Side-chain changes in a minibinder against a tetracycline repressor-like protein

The binder covers a mostly helical surface of its target, a tetracycline repressor-like C-terminal domain-containing protein from Gammaproteobacteria. Leucines and aromatic side chains form a hydrophobic patch there, accompanied by glutamates, arginines and a few loop residues. The binder has 78 residues and lays two helices across this surface.

Target sequence: MRFWKIGPVIAYDSNLPVVTNFRHSVTVLVEIFNGPYGRLLQHLLGAAQSDPELGEAFAKRWIEPRRQMGREAIVEAVKKGELDPELDPELSMDLIYGVVYYRLTVSFSAMDDGFIEAIVDRDLGGYLVGRSV

Starting binder sequence: ELRDDDDDDLDEKMERFLKRMFKKLRDGDFNVGDVKRFADLLDEFQAFIARRYRDEFDDEFDLDDFDDDDDRRRRRRR

Here is the predicted structure of the unmutated complex.
Amino acid sequence: MRFWKIGPVIAYDSNLPVVTNFRHSVTVLVEIFNGPYGRLLQHLLGAAQSDPELGEAFAKRWIEPRRQMGREAIVEAVKKGELDPELDPELSMDLIYGVVYYRLTVSFSAMDDGFIEAIVDRDLGGYLVGRSV
Amino acid sequence: ELRDDDDDDLDEKMERFLKRMFKKLRDGDFNVGDVKRFADLLDEFQAFIARRYRDEFDDEFDLDDFDDDDDRRRRRRR
């Protein structure tokens, strides 16, 4: 696993609140998808439906490292007392990033800052320790 | 189209890569090696975007891109 090799600024910053880290992470991902690589990614994911080796390669090289970083950010936030340990890290990864891929490949809907904040807050918000609801 | 132009900037290099990949996808020639090359570029692009959010983008990249001034390129005089 090579997640620290992605770049020093891709990793989650433990000096920031966990919600801020996830909003930043999703914003960067959305910007990639809204940029010049987004269309190629759509076509790759489409081709993967007929050629599972392509999908498996992309999941192993791109998806899994990012899920691992997200899991570690959640584990760290739980250790620091930021997040309730009942939060399921795998479900959080699915709910937050799954909606981004859904908009990229299924609904083709726009992804703006309001959307990004809403999905991160909806997932993590109920698990923030000591917050006022 | 030829994949190499000697003095192209990063944007033109990326455009040629994308054209090549779309051709490979269309022709059924896109393979696991191409996925890995694409993922490597996505990693670099993600790092570039993330650094921009952290450090505020400055003009440094604009100043260094084109010192070689062909008549058809007007990046800073125009």

All structures here are computed, and each change's effect is inferred from a model's assessment of the interface, not measured. Each variant is made from the baseline, meaning the best design so far, and compared with it. Changes are always in the binder, and target residues are marked as such.

The first variant combines F38M and R52Y in the second helix. F38 rests against target Y37, L40, L41 and L44, while R52 forms a salt bridge with target E31. The pair is predicted to be strongly deleterious. The binder can no longer be placed reliably, so the new contacts are unknown. Losing either the ring's broad hydrophobic face or the charge pair could be responsible.

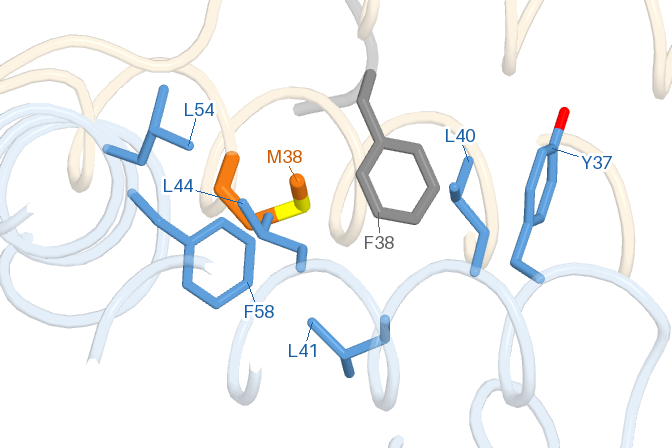
F38M overlaid on the earlier pose near target Y37, L40, L41 and L44, with the old side chain gray, the new one orange and target residues blue. Only one of the repeated predictions is pictured each time, with dashes for its possible hydrogen bonds; the text goes by what most predictions agree on, which may be fewer bonds.

Next come M14F and V32M. M14, in the first helix, touches target P36 and Y37, and V32, in the second, touches target E53 and A57. This variant is expected to be a much weaker binder. No dependable pose emerges, perhaps because one of the larger side chains does not fit.

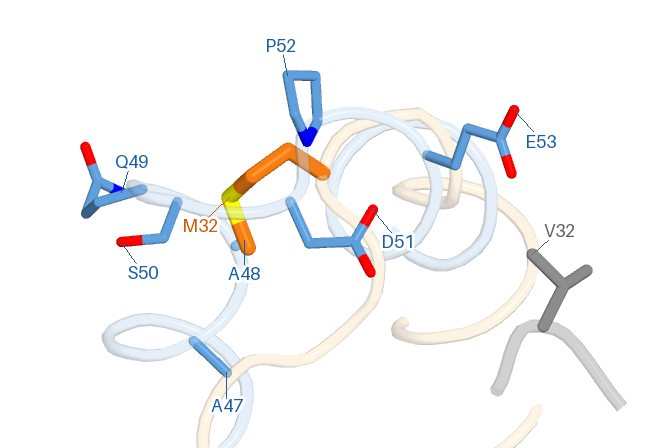
V32M overlaid on the earlier pose, beside the target stretch from A47 to E53.

M14L and L25F both alter the first helix, where M14 meets target P36 and Y37 and L25 meets target H43. Together they are predicted to be strongly deleterious. The binder's position becomes uncertain. Both changes preserve hydrophobicity, which suggests a problem of shape at one or both sites.

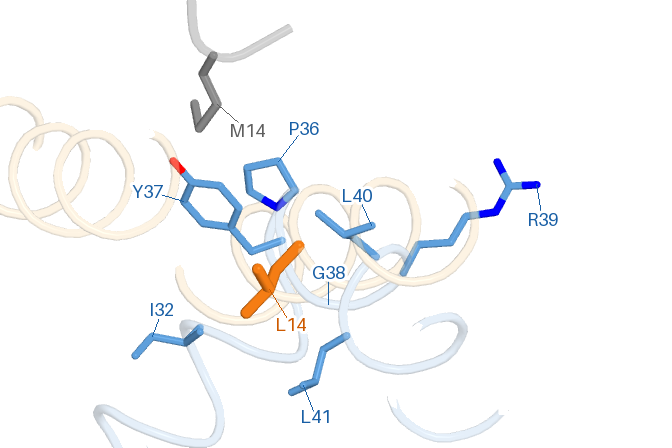
M14L overlaid on the earlier pose near target P36, Y37 and L40.

L18N puts a polar amide in place of a first-helix leucine that lies against target P36, Y37 and L40. The change is predicted to be beneficial and joins the baseline. N18 still touches target Y37 and L40, and it adds a hydrogen bond to the backbone of target P36. Supplying a donor to that carbonyl while retaining nearby packing probably explains the gain.

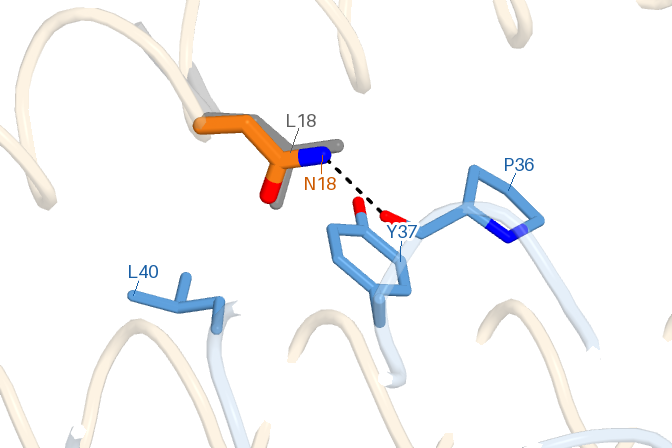
L18N with target P36, Y37 and L40.

F38I, L41G and I49L all fall in the second helix. F38 contacts target Y37, L40, L41 and L44, binder L41 touches target Y37, and I49 touches target V28 and E31. The set is predicted to be neutral and is not kept. I38 reaches only target L40 and L44, and G41 hardly meets the target, but L49 adds target I32. The binder also shifts, bringing F17 onto target Y37 as N18 leaves it, so gains may offset losses.

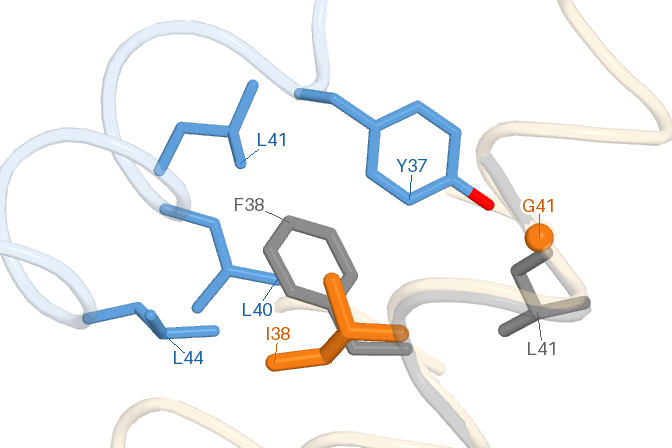
F38I and L41G with target Y37, L40, L41 and L44.

Another variant pairs L42V with L63F. L42 sits among target Y37, F58 and W62, whereas L63, far along the second helix, has no consistent partner. A much weaker binder is expected. The model offers no trustworthy pose. Valine may be too short for that aromatic cluster, and it suits helices less well, although L63F could also contribute.

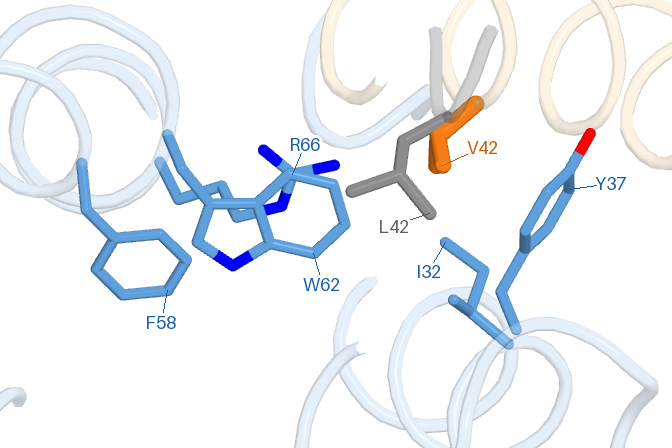
L42V with target Y37, F58 and W62.

V32G, D43E and L63G arrive together. V32 touches target E53 and A57, D43 touches target P8 and pairs with target R61 and R66, and L63 makes no lasting contact. The combination is predicted to be strongly deleterious. How it would dock is unclear. Two glycines could destabilize the second helix, but their effect cannot be separated from that of the longer acid.

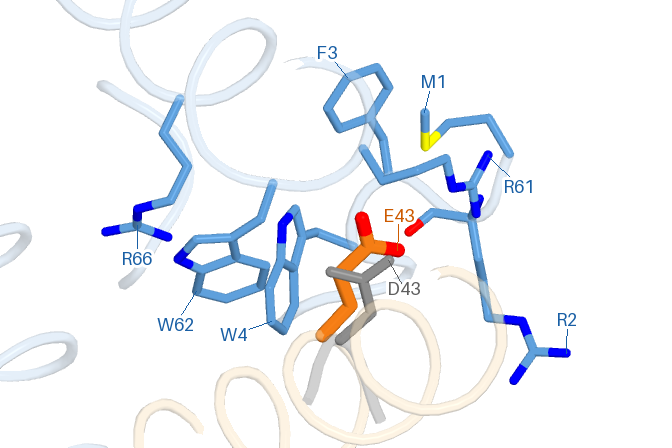
D43E with target R61, W62 and R66.

V32T swaps a methyl for a hydroxyl in the side chain facing target E53 and A57. The result is expected to be a weaker binder. T32 keeps both neighbors, but the pose moves and binder L42 loses target F58. Since threonine and valine are similar in shape, the site seems to prefer a nonpolar surface.

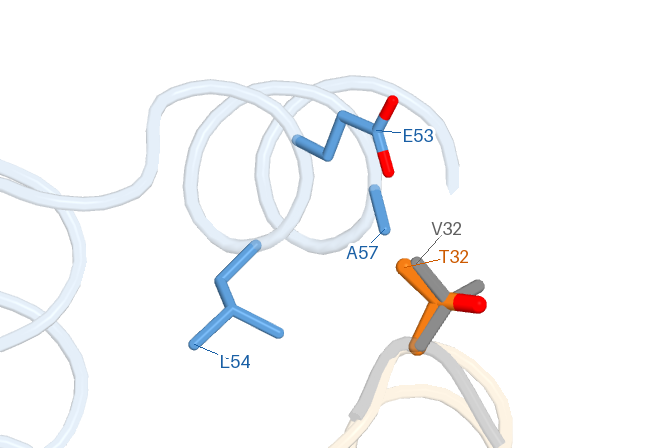
V32T with target E53, L54 and A57.

In the first helix, F17L replaces a ring that leans on target L40. This is predicted to be deleterious. L17 holds no persistent contact, probably for lack of reach. The binder repositions, with L25 meeting target L44 and A47 meeting target I6, apparently without making up the loss.

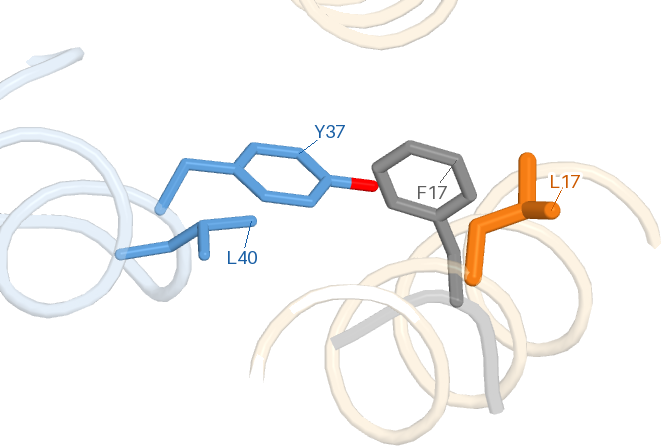
F17L with target Y37 and L40.

F57W, F61L and F66G replace three phenylalanines late in the second helix and in the following loop. Only F57 consistently touches the target, at L16 and H24. The variant is expected to be a stronger binder, and all three changes carry forward. In an adjusted pose, W57 lies against target H24 and T27, L61 picks up target L16, and G66 has no stable partner. The broader indole may cover this edge better, though no single change can take the credit.

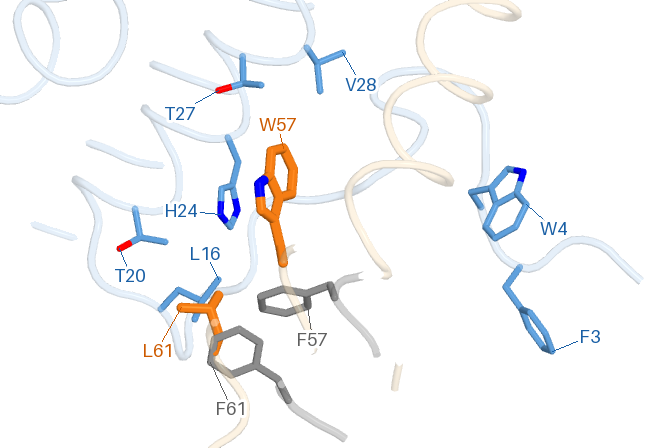
F57W and F61L with target L16, H24 and T27.

K36E reverses the charge of a second-helix residue that has no regular target contact in this baseline. It is predicted to be neutral, so lysine stays. E36 does form a salt bridge with target R61. The cost of desolvating the charges may cancel their attraction.

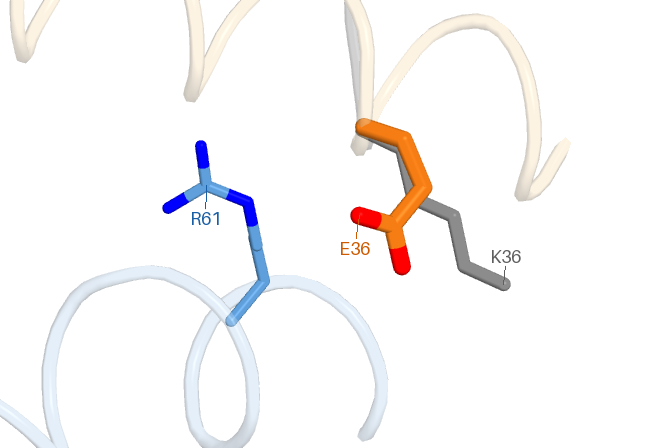
K36E with target R61.

N18V replaces the amide that hydrogen-bonds to the backbone of target P36 and touches target Y37. This single change is predicted to be strongly deleterious. V18 contacts target P36, Y37 and L40, as leucine did, but its side chain cannot hydrogen-bond. Binder D43 also loses its bridge to target R61, and F45 loses target P36. With both hydrophobic residues trailing asparagine, the polar bond looks like the important feature.

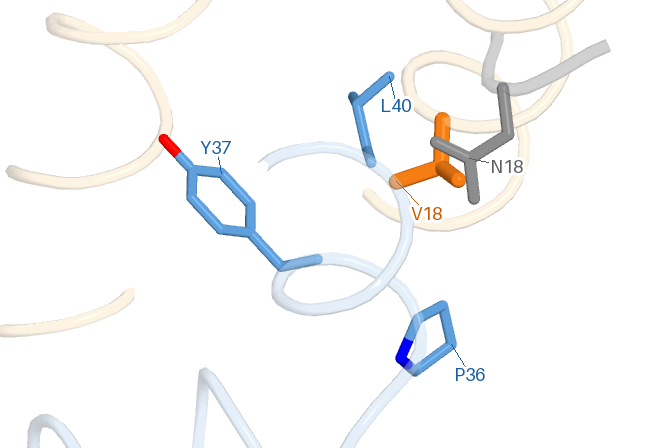
N18V with target P36, Y37 and L40.

M14F, V35A and D43N span both helices. M14 touches target P36 and Y37, V35 fits against target L54, A57 and F58, and D43 pairs with target R61 while touching W62. The variant is expected to be a far weaker binder. The pose shifts, F14 keeps only target Y37, and A35 merely grazes its neighbors. N43 trades the salt bridge for a hydrogen bond to the backbone of target R61. Reduced packing and the missing charge are both plausible causes.

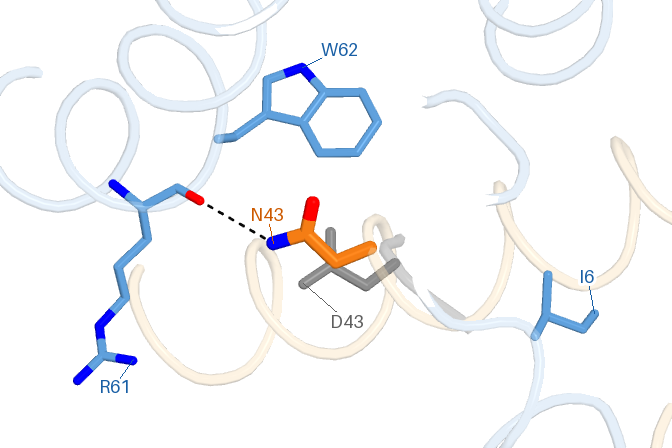
D43N with target I6, R61 and W62.

L41R and L61N make two second-helix leucines polar. Binder L41 touches target Y37, and L61 touches target L16. The pair is predicted to be beneficial and enters the baseline. R41 still lies against target Y37, N61 only brushes target L16, and binder L25 loses target H43. Arginine can pack on a ring while leaving its charge in water, but the contacts do not really explain the gain.

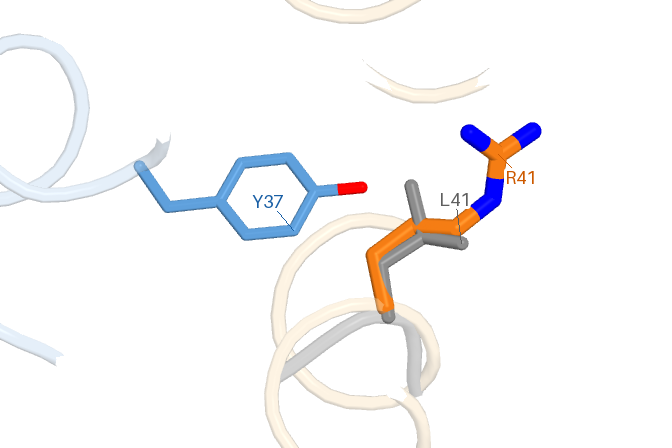
L41R with target Y37.

D43E, I49V and D59L follow. D43 now bridges target R61 and R66, hydrogen-bonds to target W62 and touches target P8. I49 meets target V28, E31 and I32, and D59 has no regular partner. The net effect is predicted to be neutral, leaving the baseline unchanged. E43 retains only packing against target W62, V49 loses target I32, and L59 gains nothing. Why the lost salt bridges cost so little is unclear.

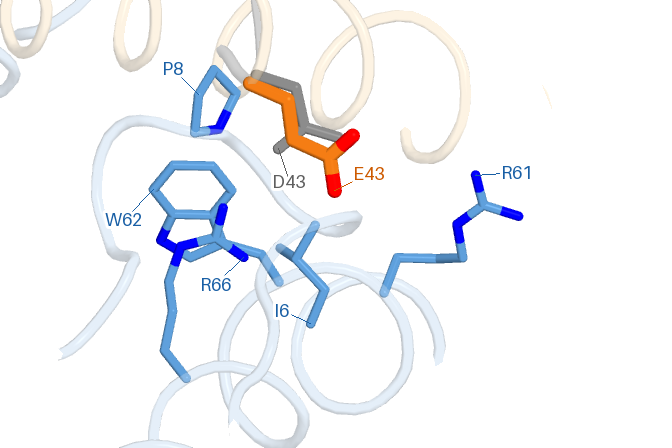
D43E with target P8, R61, W62 and R66.

A50S adds a hydroxyl to a second-helix alanine touching target W4. It is predicted to be neutral and is not adopted. S50 skims target I10 and V28, while binder L25 regains target H43. Either small residue seems acceptable here.

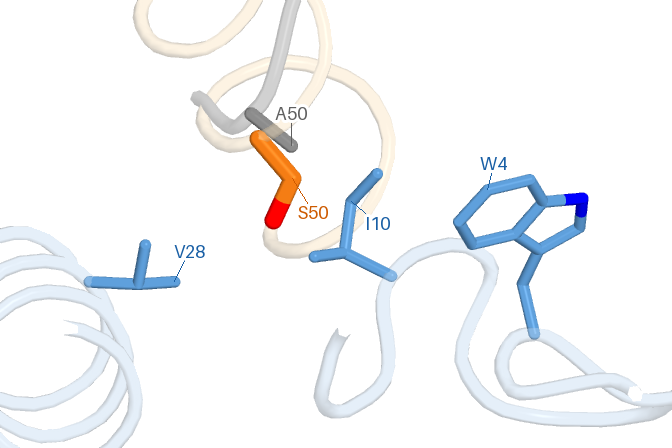
A50S with target W4, I10 and V28.

I49V is also tried with D69E. I49 contacts target V28, E31 and I32, while the loop residue D69 has no steady partner. Neither a stronger nor a weaker binder is expected, and the baseline stands. V49 again loses target I32, E69 stays unengaged, and binder Q46 gains target I6. Isoleucine's extra carbon appears dispensable.

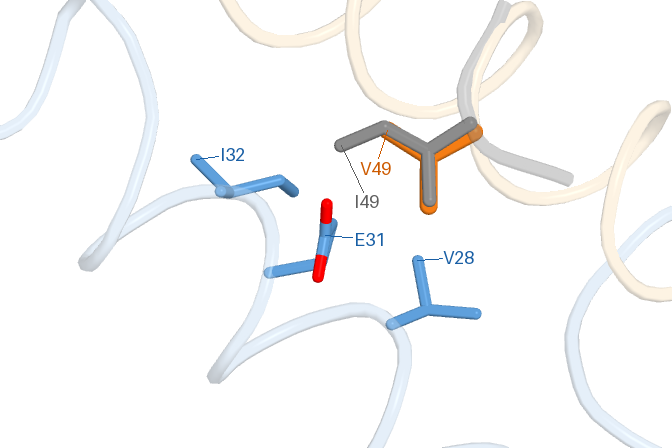
I49V with target V28, E31 and I32.

V32W, D40Q and Y53V are spread along the second helix. V32 touches target E53 and A57, D40 pairs with target R61, and Y53 lies on target T27 and E31, hydrogen-bonding to the latter. The trio is predicted to be strongly deleterious. W32 keeps only target A57, Q40 disengages, and V53 meets target H24 and V28 instead. Binder K36 also ends up near the like-charged target R61. Added bulk, lost polar bonds and repulsion could each contribute.

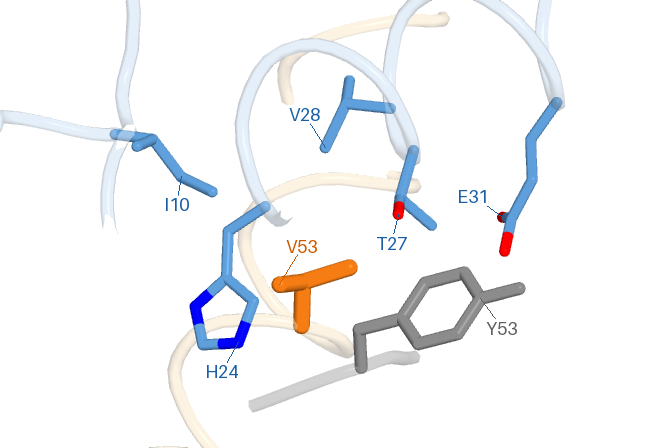
Y53V with target H24, T27, V28 and E31.

The best design overall carries L18N, L41R, F57W, F61N (by way of leucine) and F66G. Its interface is modelled with confidence, and it is expected to be a much stronger binder than the starting design.

Final binder sequence: ELRDDDDDDLDEKMERFNKRMFKKLRDGDFNVGDVKRFADRLDEFQAFIARRYRDEWDDENDLDDGDDDDDRRRRRRR

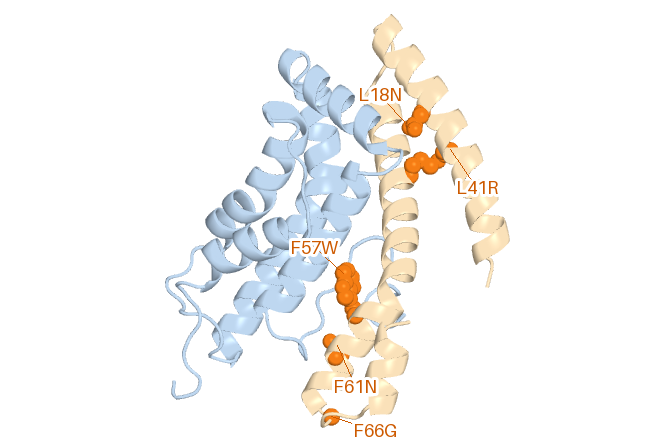
The whole final complex, with the target pale blue, the binder pale orange and side chains that differ from the start as orange spheres.

Against this target, the predictions favor a hydrophobic face with a well-placed polar contact. The clearest preferences, from single changes, are asparagine at binder position 18 for the backbone of target P36, phenylalanine at 17 for target L40, and nonpolar valine at 32 beside target A57. Binder M14, V35, F38, L42 and F45 supply much of the remaining packing around target Y37, F58 and W62, though none is tested alone.

Around that core, the favored design has acids at binder positions 40 and 43 facing the target's arginines, tyrosine at 53 for target E31, tryptophan at 57 for target H24 and T27, and arginine at 41 together with asparagine at 61. Support for these comes only from combined changes. Position 49 appears to accept several aliphatic residues, and an extra salt bridge from 36 brings no predicted gain. The predictions argue against a hydrophobic residue at 18, leucine at 17 or threonine at 32, and more tentatively against replacing M14, resizing V32 or shortening V35 and L42.